Client: The target is a STAS/SEC14 domain-containing protein from Flavobacteriaceae: MEKVYSLNFGNLIFYENYVVSIVNEGVEFKKEENDVLLQIARKHFGNIPYGFISYRMYSYSVDPMVYKESSQEENIKAIAIVSSKEVNNLSFEIEKLFFSKELQHFEQLDEAVNWIKNILDSYRPKKAI

The starting nanobody, numbered sequentially, is: EVQLVESGGGVVQPGGSLRLSCAASGSISGALLMAWYRQAPGKQRELVALILTEEYPGSADSVKGRFTISRVNAKDTVYLQMNSLRPEDTALYYCYMYYKSSGRGTSYWGQGTLVTVSS

Folding the sequences together gives this model.
């Protein structure tokens, strides 16, 4: 069952092994906001490897240093950013510099979810044939 | 230019069910998010459920397991199936759509449909 956490800076929607974040218009997303997000995700996923999808439907600012913090989360295996074509490619390249794991941009949510699932498959035990 | 029209509200006993519908006057297939909000008298408007495409729904903790949002792009319609209704679910329910084109987002709100849960 999909669950929404409504926070003062946005909404988090939790699925089986990924979370979708929708940050409110005009928010400054910094360490304090990221700490709350990570705390909820740790409680929800425990030790399960998971992906994070930033669904950027509103305009807000992100302190790139939060990606360096998120890189230290053992169970976050990838971050996908979903946004319209208007997003500046240079901005995404800067964010990639701060996140040491897989970070990718998509225009469609389905693309991001599929990419996340593919990465997470590499962390699942596979049976020998 | 896009109008959202809710229907399906009414009076129901505790434990009952209702299905709300939100018909759009234009295509919803490009909408980034569609949602149901509610506002009880004297309360602030709150999110009830959201859906990002036809396949990515989510509901608020207060209604989890009881309410289900669905989105049928081919019909330009969003639904809210409300089961196991409680008196605290009494509110005016609003349909919401967020559409973004050329970097500019527009929020569309319906007029609301009243749901009353009383014994």
């Amino acid at each position: 069952m999909e669950k929404v956490y409504s926070l003062n800076f946005g909404n988090l929607i939790f699925y089986e092994n990924y979370v979708v974040s929708i940050v409110n218009e005009g928010v400054e997303f910094k360490k304090e906001e990221n700490d709350v997000l990570l705390q909820i995700a740790r409680k929800h996923f425990g030790n399960i490897p998971y992906g994070f999808i930033s669904y950027r439907m509103y305009s807000y600012s992100v302190d790139p240093m939060v990606y360096k913090e998120s890189s230290q989360e053992e169970n976050i295996k990838a971050i996908a950013i979903v946004s319209s074509k208007e997003v500046n490619n240079l901005s995404f390249e800067i964010e990639k510099l701060f996140f040491s794991k897989e970070l990718q941009h998509f225009e469609q949510l389905d693309e991001a979810v599929n990419w996340i699932k593919n990465i997470l498959d590499s962390y699942r035990p596979k049976k020998a044939i | 230019e896009v109008q959202l029209v809710e229907s399906g509200g009414g009076v129901v006993q505790p434990g009952g069910s209702l299905r709300l519908s939100c018909a759009a006057s234009g295509s919803i297939s490009g909408a980034l998010l569609m949602a149901w909000y509610r506002q009880a008298p004297g309360k602030q408007r709150e999110l009830v459920a959201l859906i990002l495409t036809e396949e990515y729904p989510g509901s608020a903790d207060s209604v989890k397991g009881r309410f289900t949002i669905s989105r049928v792009n081919a019909k330009d319609t969003v639904y809210l199936q409300m089961n196991s209704l409680r008196p605290e679910d009494t509110a005016l329910y609003y349909c919401y759509m967020y559409y973004k084109s050329s970097g500019r987002g527009t929020s569309y709100w319906g007029q609301g449909t009243l749901v009353t849960v009383s014994s």

Consultant: Every structure and outcome here is a computer prediction, untested by experiment.

Client: The first round puts P57R and K100R into the binder. What do the original residues touch?

Consultant: P57 in CDR2 makes a backbone hydrogen bond to target Y15, and K100 in CDR3 bonds to the target's M57 backbone. The pair is predicted to diminish binding greatly. No reliable pose emerges, so neither substitution can be singled out.

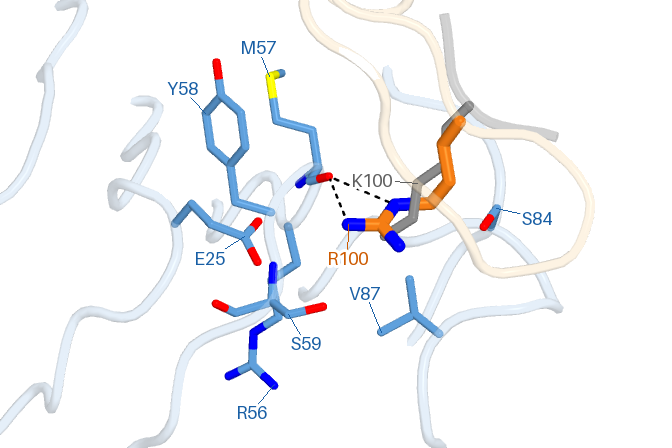
K100R near target M57 and Y58, with the old side chain gray, the new one orange and target residues blue. Only one of the repeated predictions is pictured each time, with dashes for its possible hydrogen bonds; some don't hold up in repeat predictions, and the text doesn't count them.

Client: What about L32M with L50T?

Consultant: L32 in CDR1 rests on target M57 and bonds through its backbone to Y55; L50 in CDR2 lies against target V4 and I13. Predicted binding is sharply diminished, and the placement is uncertain. Small, polar threonine may cover that hydrophobic patch poorly.

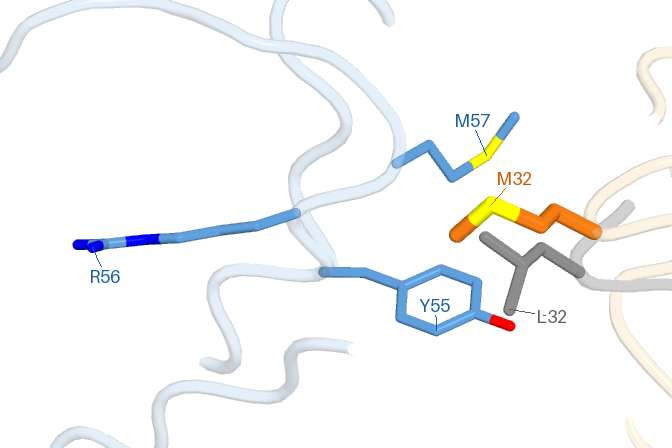
L32M beside target Y55, R56 and M57.

Client: And L32F with P57H?

Consultant: These replace the leucine on target M57 and the proline at target Y15. Together they are expected to diminish binding severely. Without a dependable structure, I can only suggest crowding or the loss of proline's rigidity.

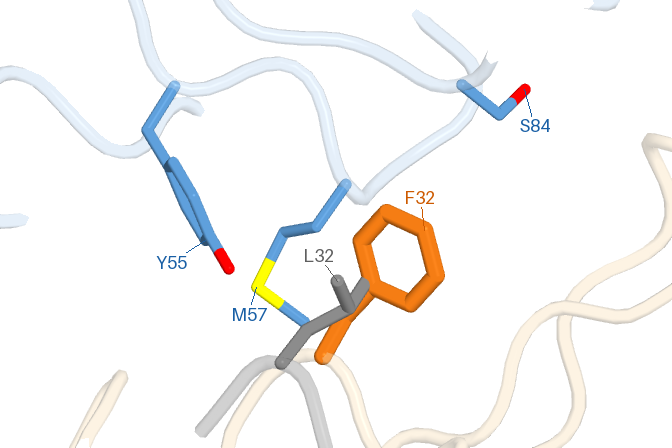
L32F near target Y55, M57 and S84.

Client: Next, L33F and S102K?

Consultant: L33 in CDR1 leans on target M57, while S102 in CDR3 only grazes target E86. Modelled binding diminishes steeply, with no clear pose. Phenylalanine may be too bulky, though the lysine could also be responsible.

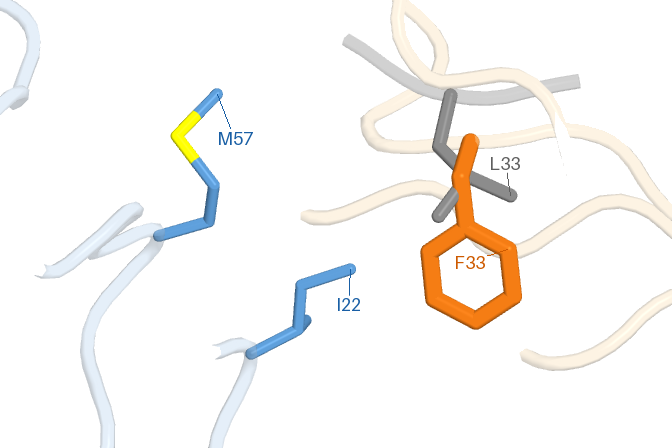
L33F with target I22 and M57.

Client: How about P57F with Y98L?

Consultant: P57 bonds to target Y15; Y98 in CDR3 sits against target M57 and Y58 and bonds to the M57 backbone. The prediction is greatly diminished binding. The complex is too uncertain to show why.

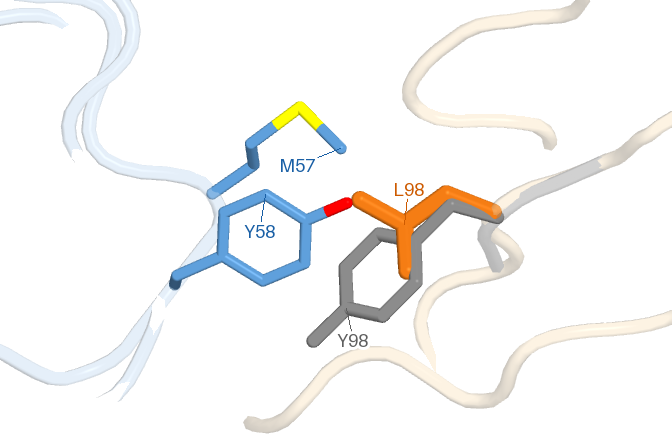
Y98L, overlaid on the earlier pose, by target M57 and Y58.

Client: What do L52V and Y96I do?

Consultant: L52 in CDR2 nestles among target I22, Y55 and L109, and Y96 in CDR3 hydrogen-bonds to target Y58. These substitutions are predicted to diminish binding heavily. No trustworthy pose remains; valine may fall short of the patch, and isoleucine lacks tyrosine's hydroxyl.

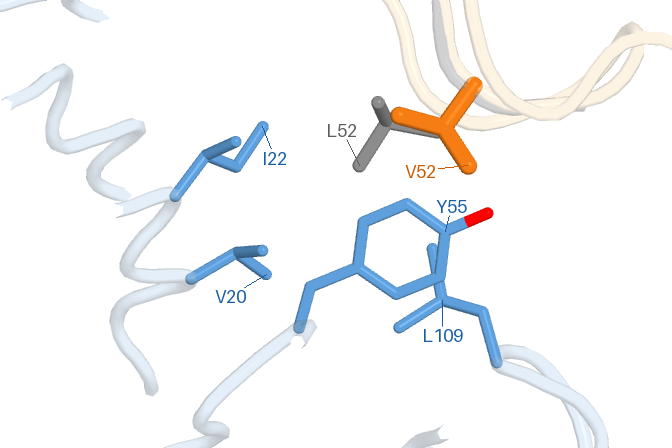
L52V among target V20, I22, Y55 and L109.

Client: And Y98N with G103S?

Consultant: Y98 covers target M57 and Y58, and the backbone of G103 in CDR3 bonds to target E86. Computed binding is diminished, with the pose in doubt. Asparagine may be too polar for that surface, or serine may restrict the loop.

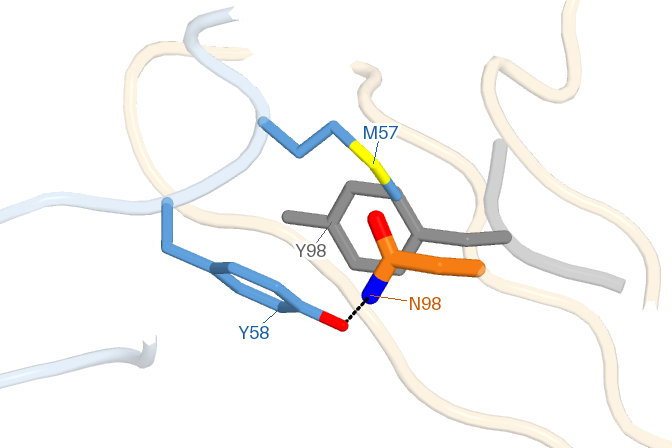
Y98N next to target M57 and Y58.

Client: What about S59F and R104K?

Consultant: S59 in CDR2 pairs backbone to backbone with target V4; R104 in CDR3 has no lasting contact. This round is predicted to boost binding and becomes the best design so far. F59 keeps that pairing, extends it to target E2 and lies against M1, although binder L32 and G103 lose their backbone bonds. K104 makes no stable contact either, so phenylalanine is the likelier contributor, perhaps by securing the target's N-terminal segment.

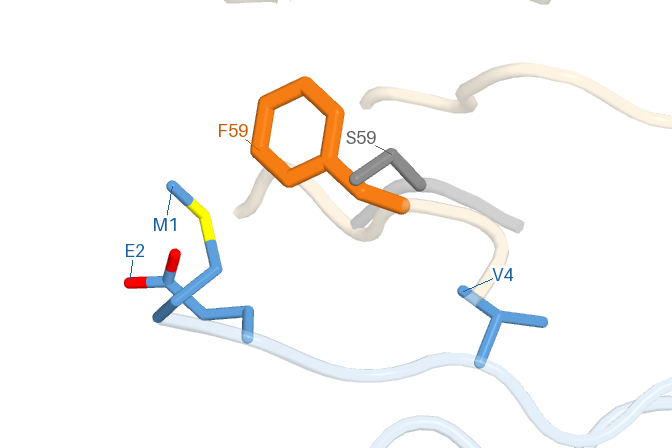
S59F alongside target M1, E2 and V4.

Client: From that design, P57T and F59S?

Consultant: P57 bonds to target Y15, and F59 holds target M1, E2 and V4. Expected binding diminishes drastically, with no convincing pose. Since the starting design docks with S59, suspicion falls on losing the proline.

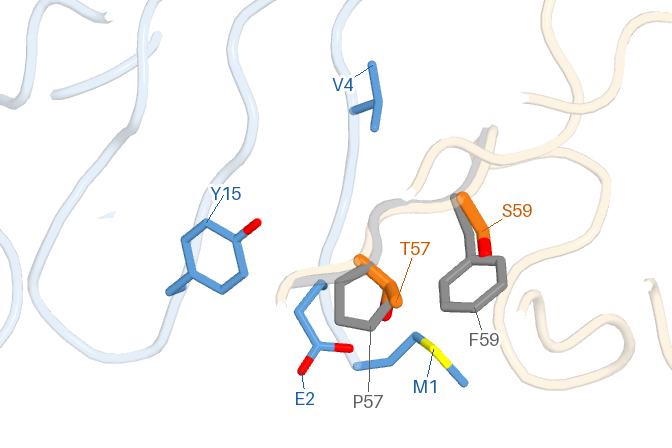
F59S and P57T, overlaid on the earlier pose, near target M1, E2, V4 and Y15.

Client: Then L52E with Y98T?

Consultant: L52 touches target I22, Y55 and L109, and Y98 touches target M57 and Y58. A large diminution in binding is predicted. The placement is unreliable, but burying glutamate among hydrophobic side chains is probably costly.

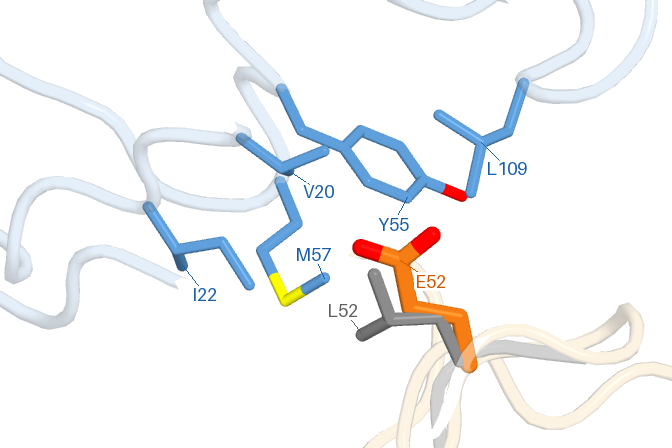
L52E, overlaid on the earlier pose, amid target I22, Y55 and L109.

Client: And P57F with G58R?

Consultant: P57 meets target Y15, while G58, also in CDR2, just brushes target E2, V4 and I13. Predicted binding is far diminished, and no pose is credible. Proline and glycine may set a backbone shape that these large residues disturb.

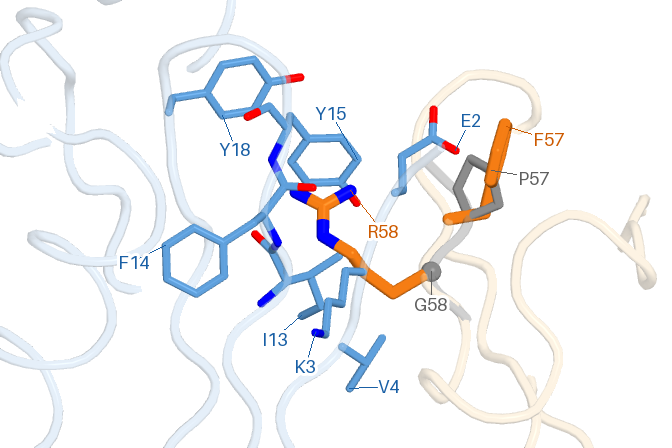
P57F and G58R, overlaid on the earlier pose, near target V4, I13 and Y15.

Client: How do L32Q and Y56W fare?

Consultant: L32 rests on target M57. Y56 in CDR2 fits against target Y15, L109, D110 and V113, and hydrogen-bonds to D110. The two are computed to diminish binding greatly, leaving the pose unresolved. Tryptophan is larger and lacks the hydroxyl, so it may fit poorly.

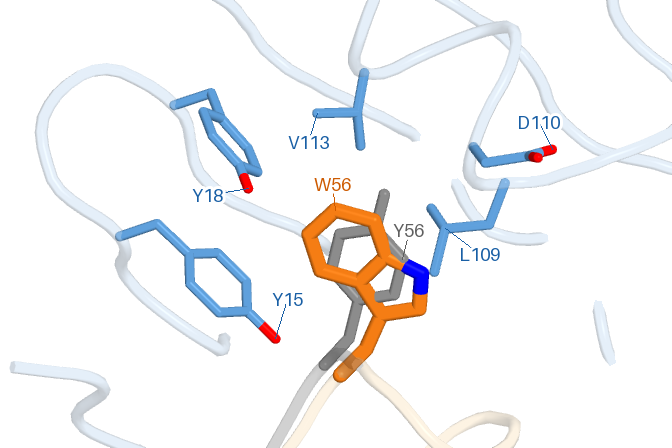
Y56W among target Y15, L109, D110 and V113.

Client: What about L50N with Y56N?

Consultant: L50 covers target V4 and I13, and Y56 fills the site by target Y15 and L109. Modelled binding diminishes sharply. There is no firm pose, but two small amides would plausibly leave both hydrophobic surfaces uncovered.

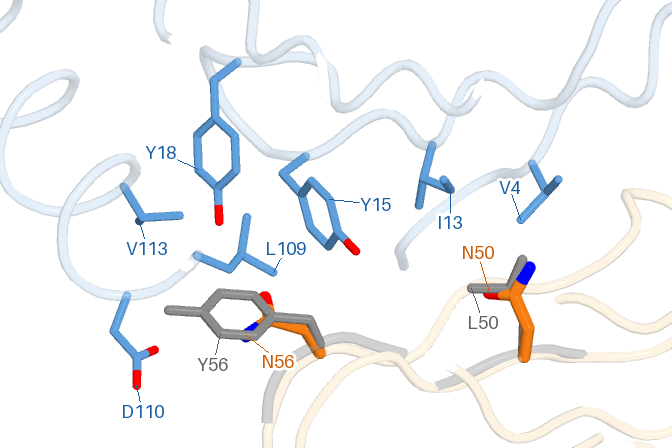
Y56N and L50N, overlaid on the earlier pose, near target V4, I13, Y15 and L109.

Client: And Y98V with S107Q?

Consultant: Y98 lies on target M57 and Y58; S107 in CDR3 has no consistent partner. The pair is predicted to boost binding, giving a new best design so far. V98 keeps both contacts and Q107 also leans on Y58. Binder G105 pairs with the target's M57 backbone as K100 lets go, K104 forms a salt bridge with target E25, and L32 regains its bond to target Y55. Compact, nonpolar valine may let CDR3 settle closer, though glutamine could share the credit.

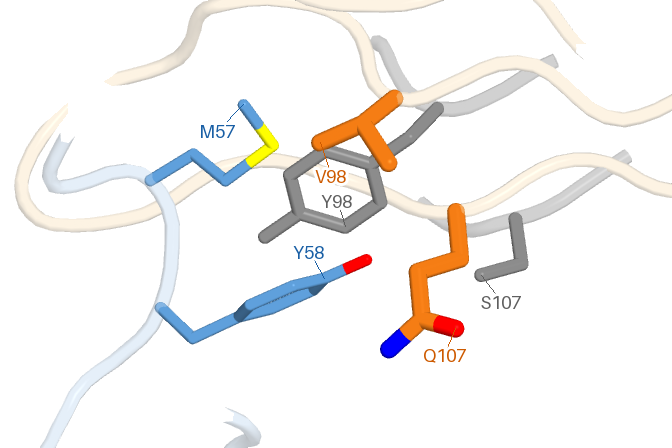
Y98V and S107Q against target M57 and Y58.

Client: Building on that, L50I and G105S?

Consultant: L50 contacts target V4 and I13, and G105 pairs with the target's M57 backbone. Predicted binding is essentially unchanged, so neither is kept. I50 touches only I13, which binder L52 now also reaches; S105 still bonds to the M57 backbone, and the salt bridge to target E25 disappears. These shifts may roughly cancel.

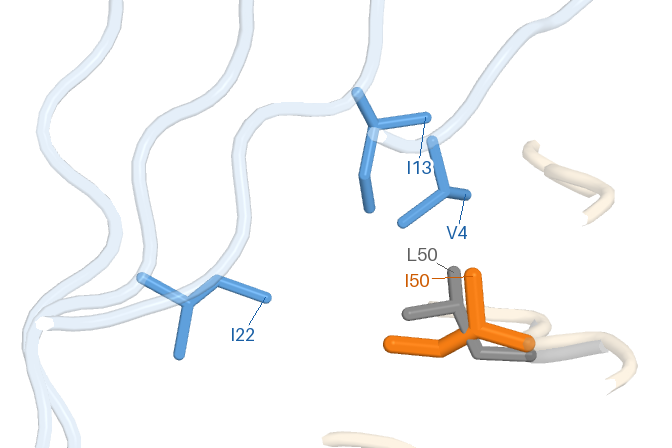
L50I near target V4, I13 and I22.

Client: What about L32D with K100R?

Consultant: L32 sits on target M57 and bonds through its backbone to Y55, while K100 now rests on target S84. They are predicted to boost binding, and both are kept. D32 hydrogen-bonds to Y55, and both new residues lie against Y55 and M57. R100 also bonds to the target's E107 backbone, though the E25 salt bridge is lost. The opposite charges may support each other around Y55. K100R also appears in the unfavorable first round, so its context, or P57R, probably matters.

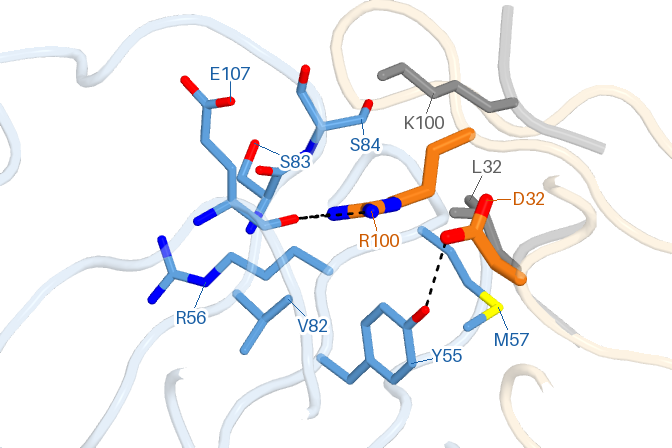
K100R and L32D near target Y55, M57, S84 and E107.

Client: Which design is best overall?

Consultant: That one, carrying L32D, S59F, Y98V, K100R, R104K and S107Q. It is predicted to boost binding greatly over the start, with a confidently modelled interface: EVQLVESGGGVVQPGGSLRLSCAASGSISGADLMAWYRQAPGKQRELVALILTEEYPGFADSVKGRFTISRVNAKDTVYLQMNSLRPEDTALYYCYMVYRSSGKGTQYWGQGTLVTVSS

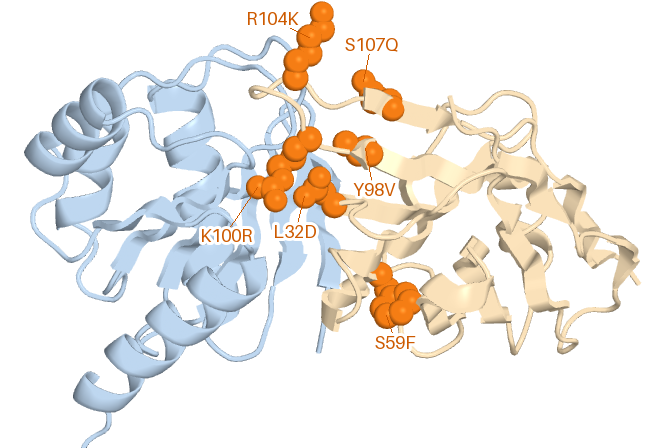
The final complex, with the target pale blue, the binder pale orange and side chains that differ from the start as orange spheres.

Client: So what does this target want from a binder?

Consultant: The predictions favor a hydrophobic CDR2: leucine or isoleucine at 50 by target I13, L52 against target I22, Y55 and L109, and Y56 between target Y15 and D110. They favor keeping P57 and G58, with F59 pairing along target E2 and V4 and framework D61 forming a salt bridge with target K3.

Around target Y55, M57 and Y58, they favor L33, the hydroxyl of Y96, compact V98 with Q107, and the charged pair D32 and R100.

They disfavor replacing P57, putting small or polar residues at 50 and 52, and swapping Y56 for tryptophan or asparagine. Because substitutions always come in pairs, each single-position preference remains an inference.